Researcher: The target is bacterial pyruvate formate-lyase 1-activating enzyme: MDERETLMLGGLTPFTTIDFPGRLAAVVFCQGCPWRCSYCHNPHLLTARTVSQAPSLSWEAVLAWLETRCGLLDGIVFSGGEPLLQRGLPQAAASVRDMGFAVALHTAGPYPQRLERILPLVDWVGFDIKAPFDAYYSVTGATGSKARESLAMLLSSGVNHELRFTLAPALDSNAIIRLADELAGLGVQRLVLQIHRKHGQSDPVPAEQLLAAVAERIPDFMVR

The starting design is a 91-residue minibinder: KTDEEKLEFYKKMGKRIVTIMLNQVPKDKYAPEKIAFLKKKMAKALEKLYAKYKKKIEKVKPKDEPDLFTEFALEVVAAFNKYSEEFDKMQ

This is the structural model for those sequences.
Amino acid sequence: MDERETLMLGGLTPFTTIDFPGRLAAVVFCQGCPWRCSYCHNPHLLTARTVSQAPSLSWEAVLAWLETRCGLLDGIVFSGGEPLLQRGLPQAAASVRDMGFAVALHTAGPYPQRLERILPLVDWVGFDIKAPFDAYYSVTGATGSKARESLAMLLSSGVNHELRFTLAPALDSNAIIRLADELAGLGVQRLVLQIHRKHGQSDPVPAEQLLAAVAERIPDFMVR
Amino acid sequence: KTDEEKLEFYKKMGKRIVTIMLNQVPKDKYAPEKIAFLKKKMAKALEKLYAKYKKKIEKVKPKDEPDLFTEFALEVVAAFNKYSEEFDKMQ
């Protein structure tokens, strides 16, 4: 196996009940992200290589550990920075599927072609919308066109998924309503609004009027 | 799947979660008396949760079934952590 096709990891959560709905899972945190979001929850995962020169968690070690979890865990979640950055992701997903695990992907969708290629290997997607698509640059440093393309591919694929949107305090309410209108026009019926947390503290709860306006457009809207 | 089959799945998974959590400590195993305490407390907690979720299973829409299971799983984990902390405070 080409070493450049292995998975570069920044961490492992050995047990989660929330990151793969309906399943008992572990989370593999991939190293590297192409975006620099102002509210990144995992800033230590942003570089394409580990920040420290200390030995990193190897994918081979994770695979060996997963063999001890057969019959206990149902699935593996690929998360992190941005898992689609990893050229080794499809082979990693295939490997854990061959062991009998279901596969979940957490992604912001910066690589539509890579997403399209991996979706046949994925049982569930948590898709992170970072901003209203017309405001992506101010939040991520990139235009929203790739994320919008990836969302369209996900919606047409038939793969089970959850759309999540993190509410940053600086975002314009009208832009958020425009996003809800766009998602409704695409037939989206469920959206999870995530309250941003920093240093264990949550941002203020959004105005009731904003939440009501979103709920009018997306019938299965929830705040998490 | 029938509601009874769904409940049996919850029972199997509840026991599995306890097994995972008892074996998750990387360096140190729980002391035998802590394991016994947790098994006893969790057996009682699980019976209460099965009764609670039997009713919820009967009413849940198919599209919401994964979320209902997540809610159950979170309550099992919360109960385990609560009793683990309770034991530690008794020492």

How does it sit?

Modeller: Every structure and binding outcome here is a computed prediction, not a measurement. Binder helix 1 lies across the target's loop residues Phe15, Leu24 and Leu72, and reaches its Asp74. Helix 3 meets target Thr17, Ile18 and nearby loop residues.

Researcher: Each round modifies the incumbent, the best design so far. What do Lys29Asp and Pro66Ala do?

Modeller: Loop residue Lys29 has no persistent contact; Pro66, in helix 3, touches target Pro21. The pair underperforms in silico. The binder sits differently, with Ala66 grazing target Thr68 and Arg69. Neither substitution can be blamed individually.

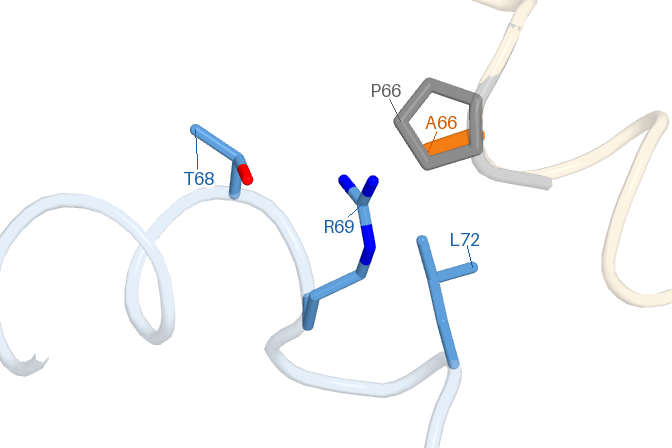
Pro66Ala near target Thr68, Arg69 and Leu72, old binder overlaid on the new pose (old side chain gray, new orange, target blue). These views use one predicted model apiece and draw its polar contacts as dashes; the discussion ignores those that don't recur across predictions.

Researcher: And Phe69His with Thr70Lys?

Modeller: In helix 3, Phe69 contacts target Gly22 and Leu24, and Thr70 meets target Ile18. The calculation strongly disfavors the pair. No reliable pose emerges, perhaps because these largely nonpolar contacts tolerate added polarity poorly.

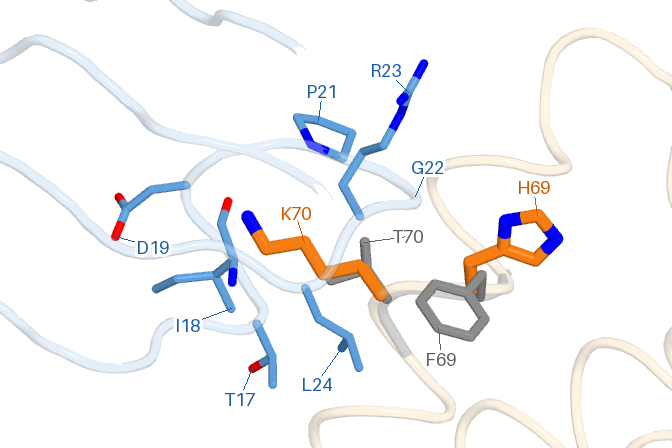
Phe69His and Thr70Lys on the earlier pose, near target Ile18, Gly22 and Leu24.

Researcher: What about Asn23Ile and Gln24Glu, in helix 1?

Modeller: Asn23 brushes target Arg69, and Gln24 rests on target Pro14. The variant is predicted to bind more tightly and becomes the incumbent. Ile23 only grazes target Arg69 and Leu72, while Glu24 forms a salt bridge with that arginine. Charge pairing may help, though neither substitution is isolated.

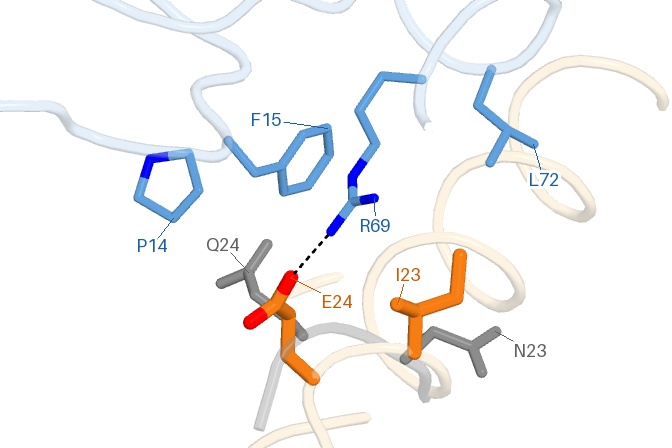
Asn23Ile and Gln24Glu with target Pro14, Arg69 and Leu72.

Researcher: Lys63His?

Modeller: Lys63, in helix 3, forms a salt bridge with target Asp220. Predicted binding is about unchanged, so the incumbent stays. Histidine hydrogen-bonds to the same aspartate, possibly an even trade.

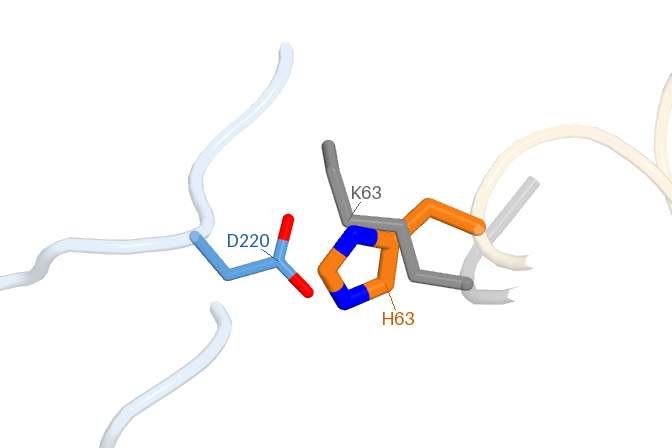
Lys63His beside target Asp220.

Researcher: How does Glu24Asn fare?

Modeller: Glu24 pairs with target Arg69. The substitution is expected to reduce affinity greatly. The binder adopts another pose, with Asn24 against target Ile18, suggesting that the longer, charged side chain helps orient it.

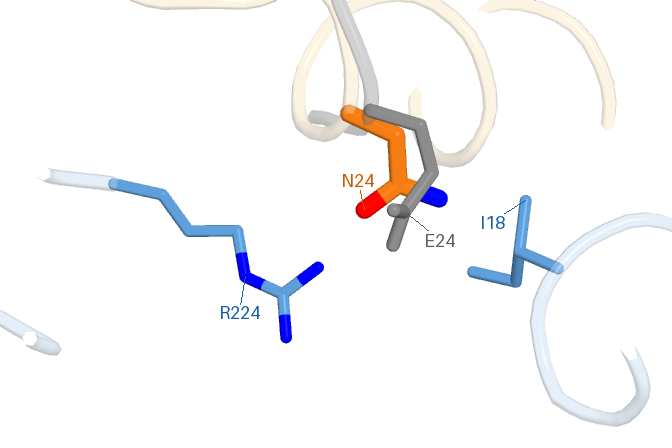
Glu24Asn near target Ile18 and Arg224, old binder overlaid on the new pose.

Researcher: Arg16Ile together with Phe69Tyr?

Modeller: Arg16, in helix 1, lies against target Leu72, hydrogen-bonds to its backbone and pairs with target Asp74; Phe69 touches target Gly22. This underperforms badly in silico. The pose shifts: Ile16 meets target Leu24 and Leu72, and Tyr69 meets target Thr17 and Ile18. Binder Lys12 takes over the aspartate, but Ile17, Ile20 and Met21 lose hydrophobic contacts, which the new ones apparently cannot replace.

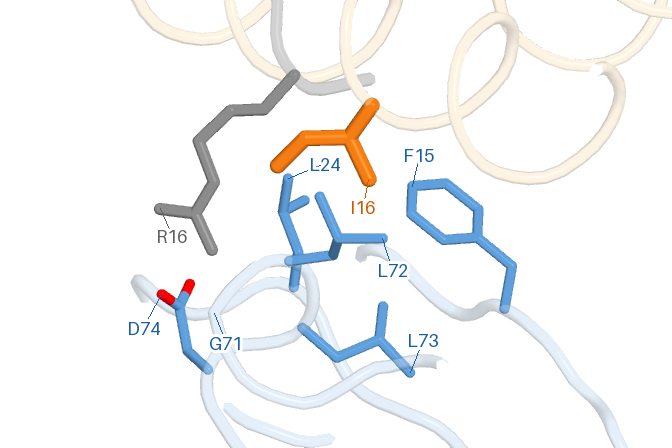
Arg16Ile with target Leu24, Leu72 and Asp74.

Researcher: Arg16Met with Ile17Tyr?

Modeller: Arg16 holds target Leu72 and Asp74, while Ile17 sits against target Phe15 and Leu24. The pair is computed to be highly unfavorable and cannot be placed reliably. Lost charge and crowding by tyrosine could both contribute.

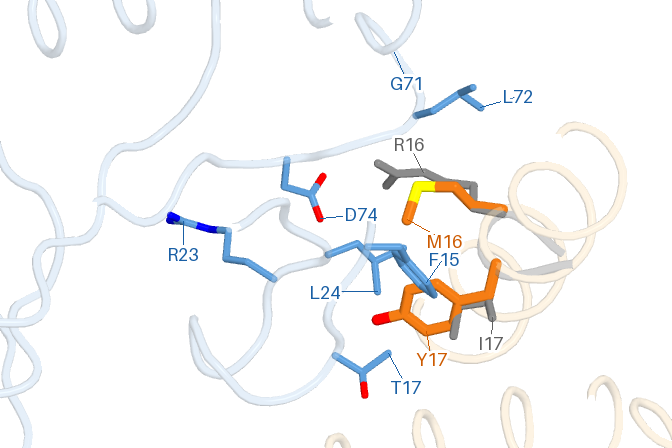
Arg16Met and Ile17Tyr on the earlier pose, near target Phe15, Leu24 and Asp74.

Researcher: What happens with Ile23Trp and Glu24Trp?

Modeller: Ile23 skims target Arg69 and Leu72, and Glu24 pairs with that arginine. The variant is predicted to bind far more weakly. Trp23 covers target Thr68, Arg69 and Leu72, and Trp24 meets target Pro14, but the added packing seemingly cannot replace the salt bridge.

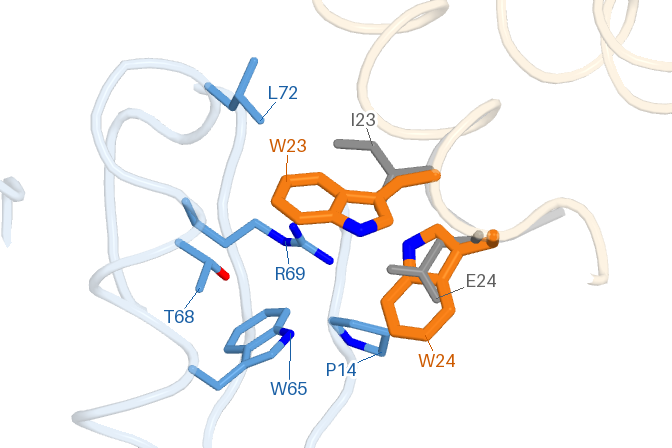
Ile23Trp and Glu24Trp with target Pro14, Thr68, Arg69 and Leu72.

Researcher: And Pro66Ala alone?

Modeller: In the incumbent, Pro66 scarcely reaches target Pro21. Alanine outperforms it in silico and is kept. Ala66 settles against that target proline, perhaps because removing the ring lets helix 3 fit closer. The opening round's loss may therefore reflect Lys29Asp or the different background.

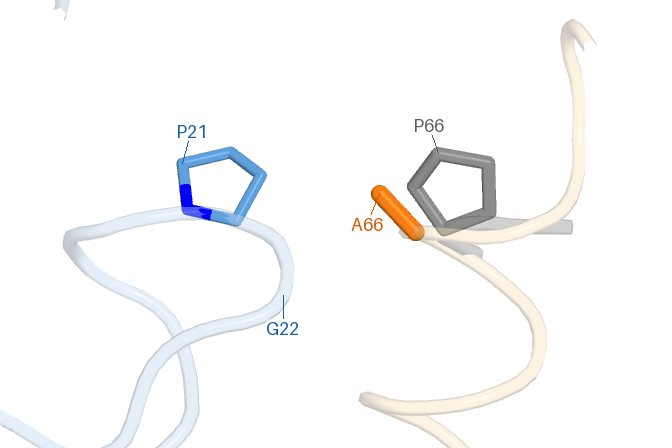
Pro66Ala beside target Pro21 and Gly22.

Researcher: Ala43Pro with Glu65Val?

Modeller: Neither Ala43, in helix 2, nor Glu65, in helix 3, has a lasting target contact. The pair is favored by the calculation and carried forward. The new residues also lack such contacts. Elsewhere, Arg16 gains target Leu24 and Glu24 gains target Pro14, while Lys63 and Asp67 lose salt bridges to target Asp220 and Arg190. The contacts do not clearly explain the gain.

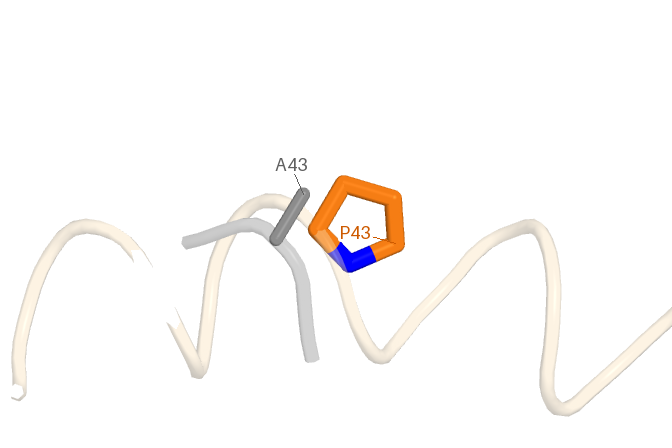
Ala43Pro, with no target residue close enough to draw.

Researcher: What does Arg16Met do by itself?

Modeller: Arg16 now engages target Leu24, Asp74 and the Leu72 backbone. Methionine is expected to reduce affinity sharply, and no dependable pose remains. It is long and flexible, so the likely loss is arginine's charge and hydrogen bonding.

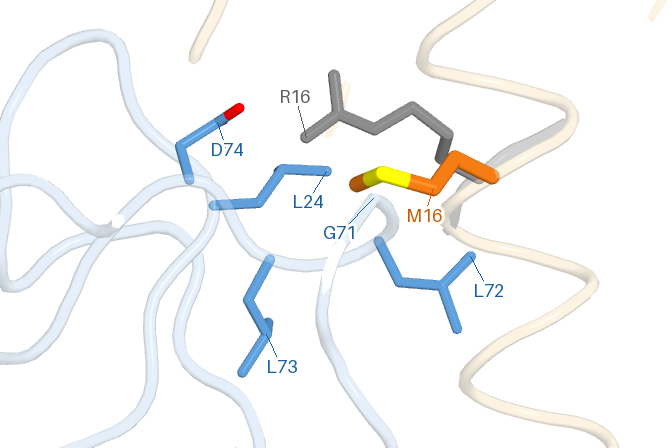
Arg16Met on the earlier pose, near target Leu24, Leu72 and Asp74.

Researcher: And Arg16Val?

Modeller: The arginine starts with the same partners. Valine is strongly disfavored by the calculation, leaving the placement uncertain. A short nonpolar branch presumably cannot replace either polar interaction.

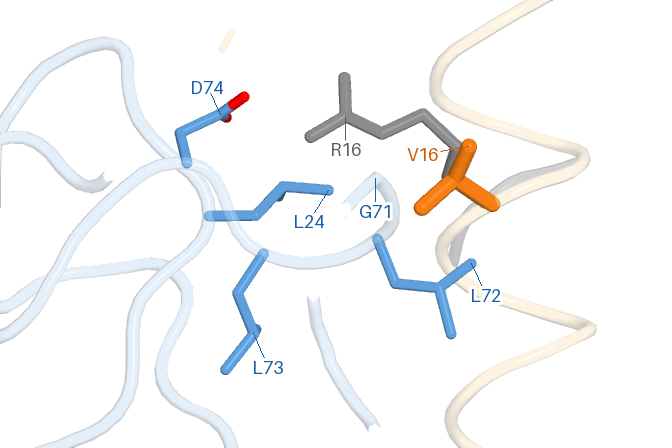
Arg16Val on the earlier pose, near target Leu24, Leu72 and Asp74.

Researcher: Ile20Thr?

Modeller: Ile20, in helix 1, touches target Phe15 and Leu72. Threonine underperforms by a wide margin in silico. It keeps only the phenylalanine contact, although Arg16 gains a hydrogen bond to the target's Gly71 backbone. Threonine is probably too small and polar to span this hydrophobic patch.

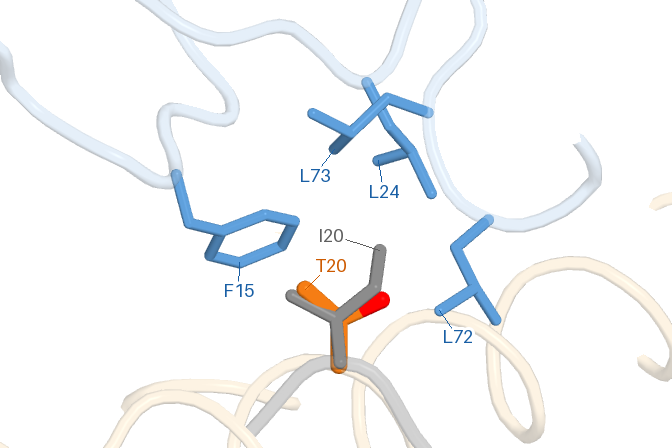
Ile20Thr with target Phe15, Leu24 and Leu72.

Researcher: How about Met13Leu?

Modeller: Met13, in helix 1, leans on target Leu24. The substitution is computed to be roughly neutral and is not kept. Leucine makes the same contact, so either hydrophobic side chain seems adequate.

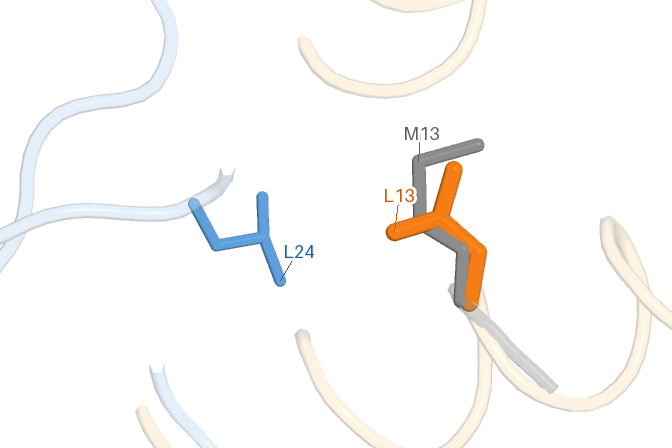
Met13Leu beside target Leu24.

Researcher: Ile17Leu with Ile20Asp?

Modeller: Both isoleucines touch target Phe15, with Ile17 also on target Leu24 and Ile20 on target Leu72. The variant is predicted to bind much more weakly and has no convincing pose. Burying aspartate's charge is a plausible cause, but leucine's share is unknown.

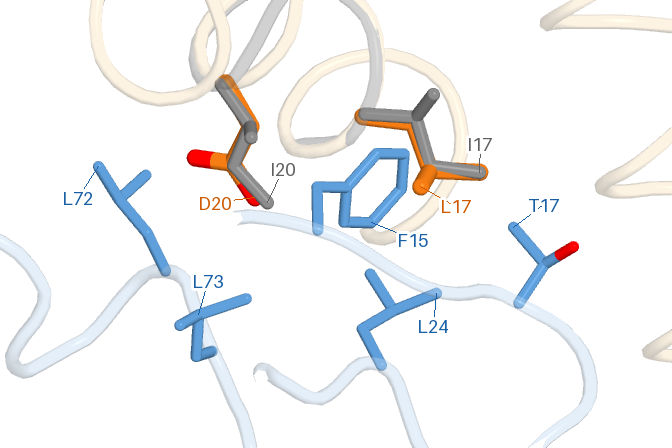
Ile17Leu and Ile20Asp on the earlier pose, near target Phe15, Leu24 and Leu72.

Researcher: Arg16Ile with Met21Val?

Modeller: Arg16 contacts target Leu24, Leu72 and Asp74; Met21, further along helix 1, contacts target Phe15. The pair is computed to be very unfavorable, with no trustworthy placement. Losing arginine could suffice, which obscures valine's effect.

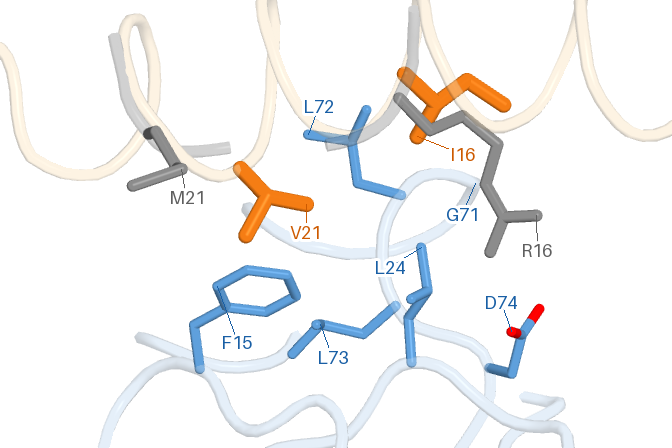
Arg16Ile and Met21Val on the earlier pose, near target Phe15, Leu72 and Asp74.

Researcher: Met13Gln with Arg16Leu?

Modeller: Both original residues touch target Leu24, and Arg16 also holds target Leu72 and Asp74. The calculation heavily disfavors the pair, and the pose is unresolved. Arginine's polar links are probably missed again; glutamine's role cannot be separated.

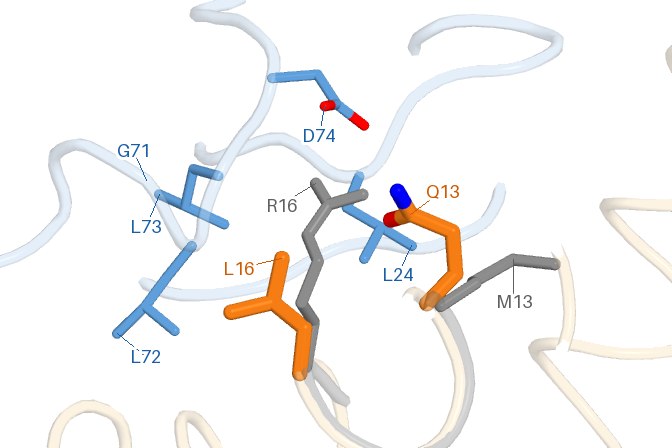
Met13Gln and Arg16Leu on the earlier pose, near target Leu24, Leu72 and Asp74.

Researcher: What about Glu24Asn on this incumbent?

Modeller: Glu24 now rests on target Pro14 while pairing with target Arg69. Asparagine is again expected to reduce affinity greatly. It hydrogen-bonds to the target's Thr17 backbone instead, apparently a poor exchange for the salt bridge.

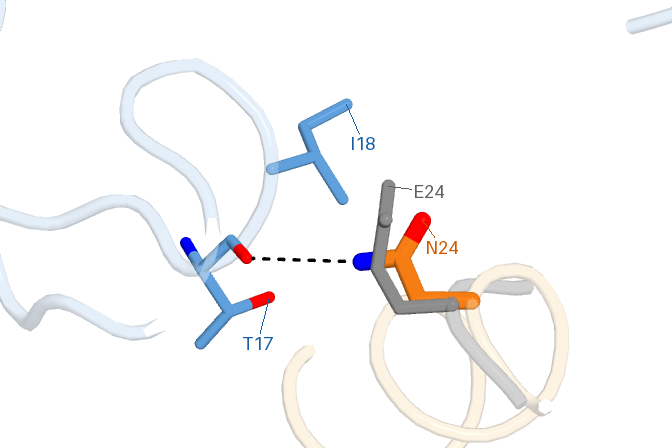
Glu24Asn near target Thr17 and Ile18, old binder overlaid on the new pose.

Researcher: Which design is best overall?

Modeller: The one carrying Asn23Ile, Gln24Glu, Ala43Pro, Glu65Val and Pro66Ala, which far outperforms the start in silico and has a confidently predicted interface: KTDEEKLEFYKKMGKRIVTIMLIEVPKDKYAPEKIAFLKKKMPKALEKLYAKYKKKIEKVKPKDVADLFTEFALEVVAAFNKYSEEFDKMQ

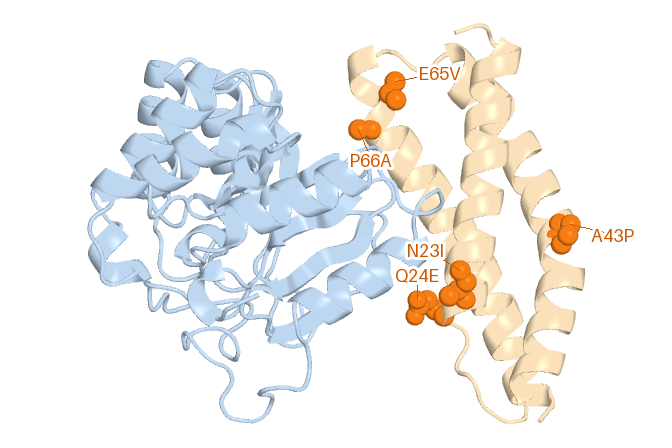
The final complex, target pale blue and binder pale orange, with substituted side chains as orange spheres.

Researcher: What does this target want from a binder?

Modeller: The predictions favor a hydrophobic face on helix 1, with Met13, Ile17, Ile20 and Met21 covering target Phe15, Leu24 and Leu72; leucine also serves at position 13. Charged residues flank that face: Arg16 for the target's Asp74 and Leu72 backbone, and Glu24 for its Arg69. On helix 3, they favor a small alanine at 66 against target Pro21, with Phe69 retained over target Gly22, Arg23 and Leu24. The salt bridges from binder positions 63 and 67 appear dispensable.

They disfavor nonpolar replacements for Arg16, small polar residues at 20 and loss of the acid at 24. Tyrosine at 17, tryptophans at 23 and 24, and greater polarity at 69 and 70 also look risky, though that evidence comes only from paired substitutions.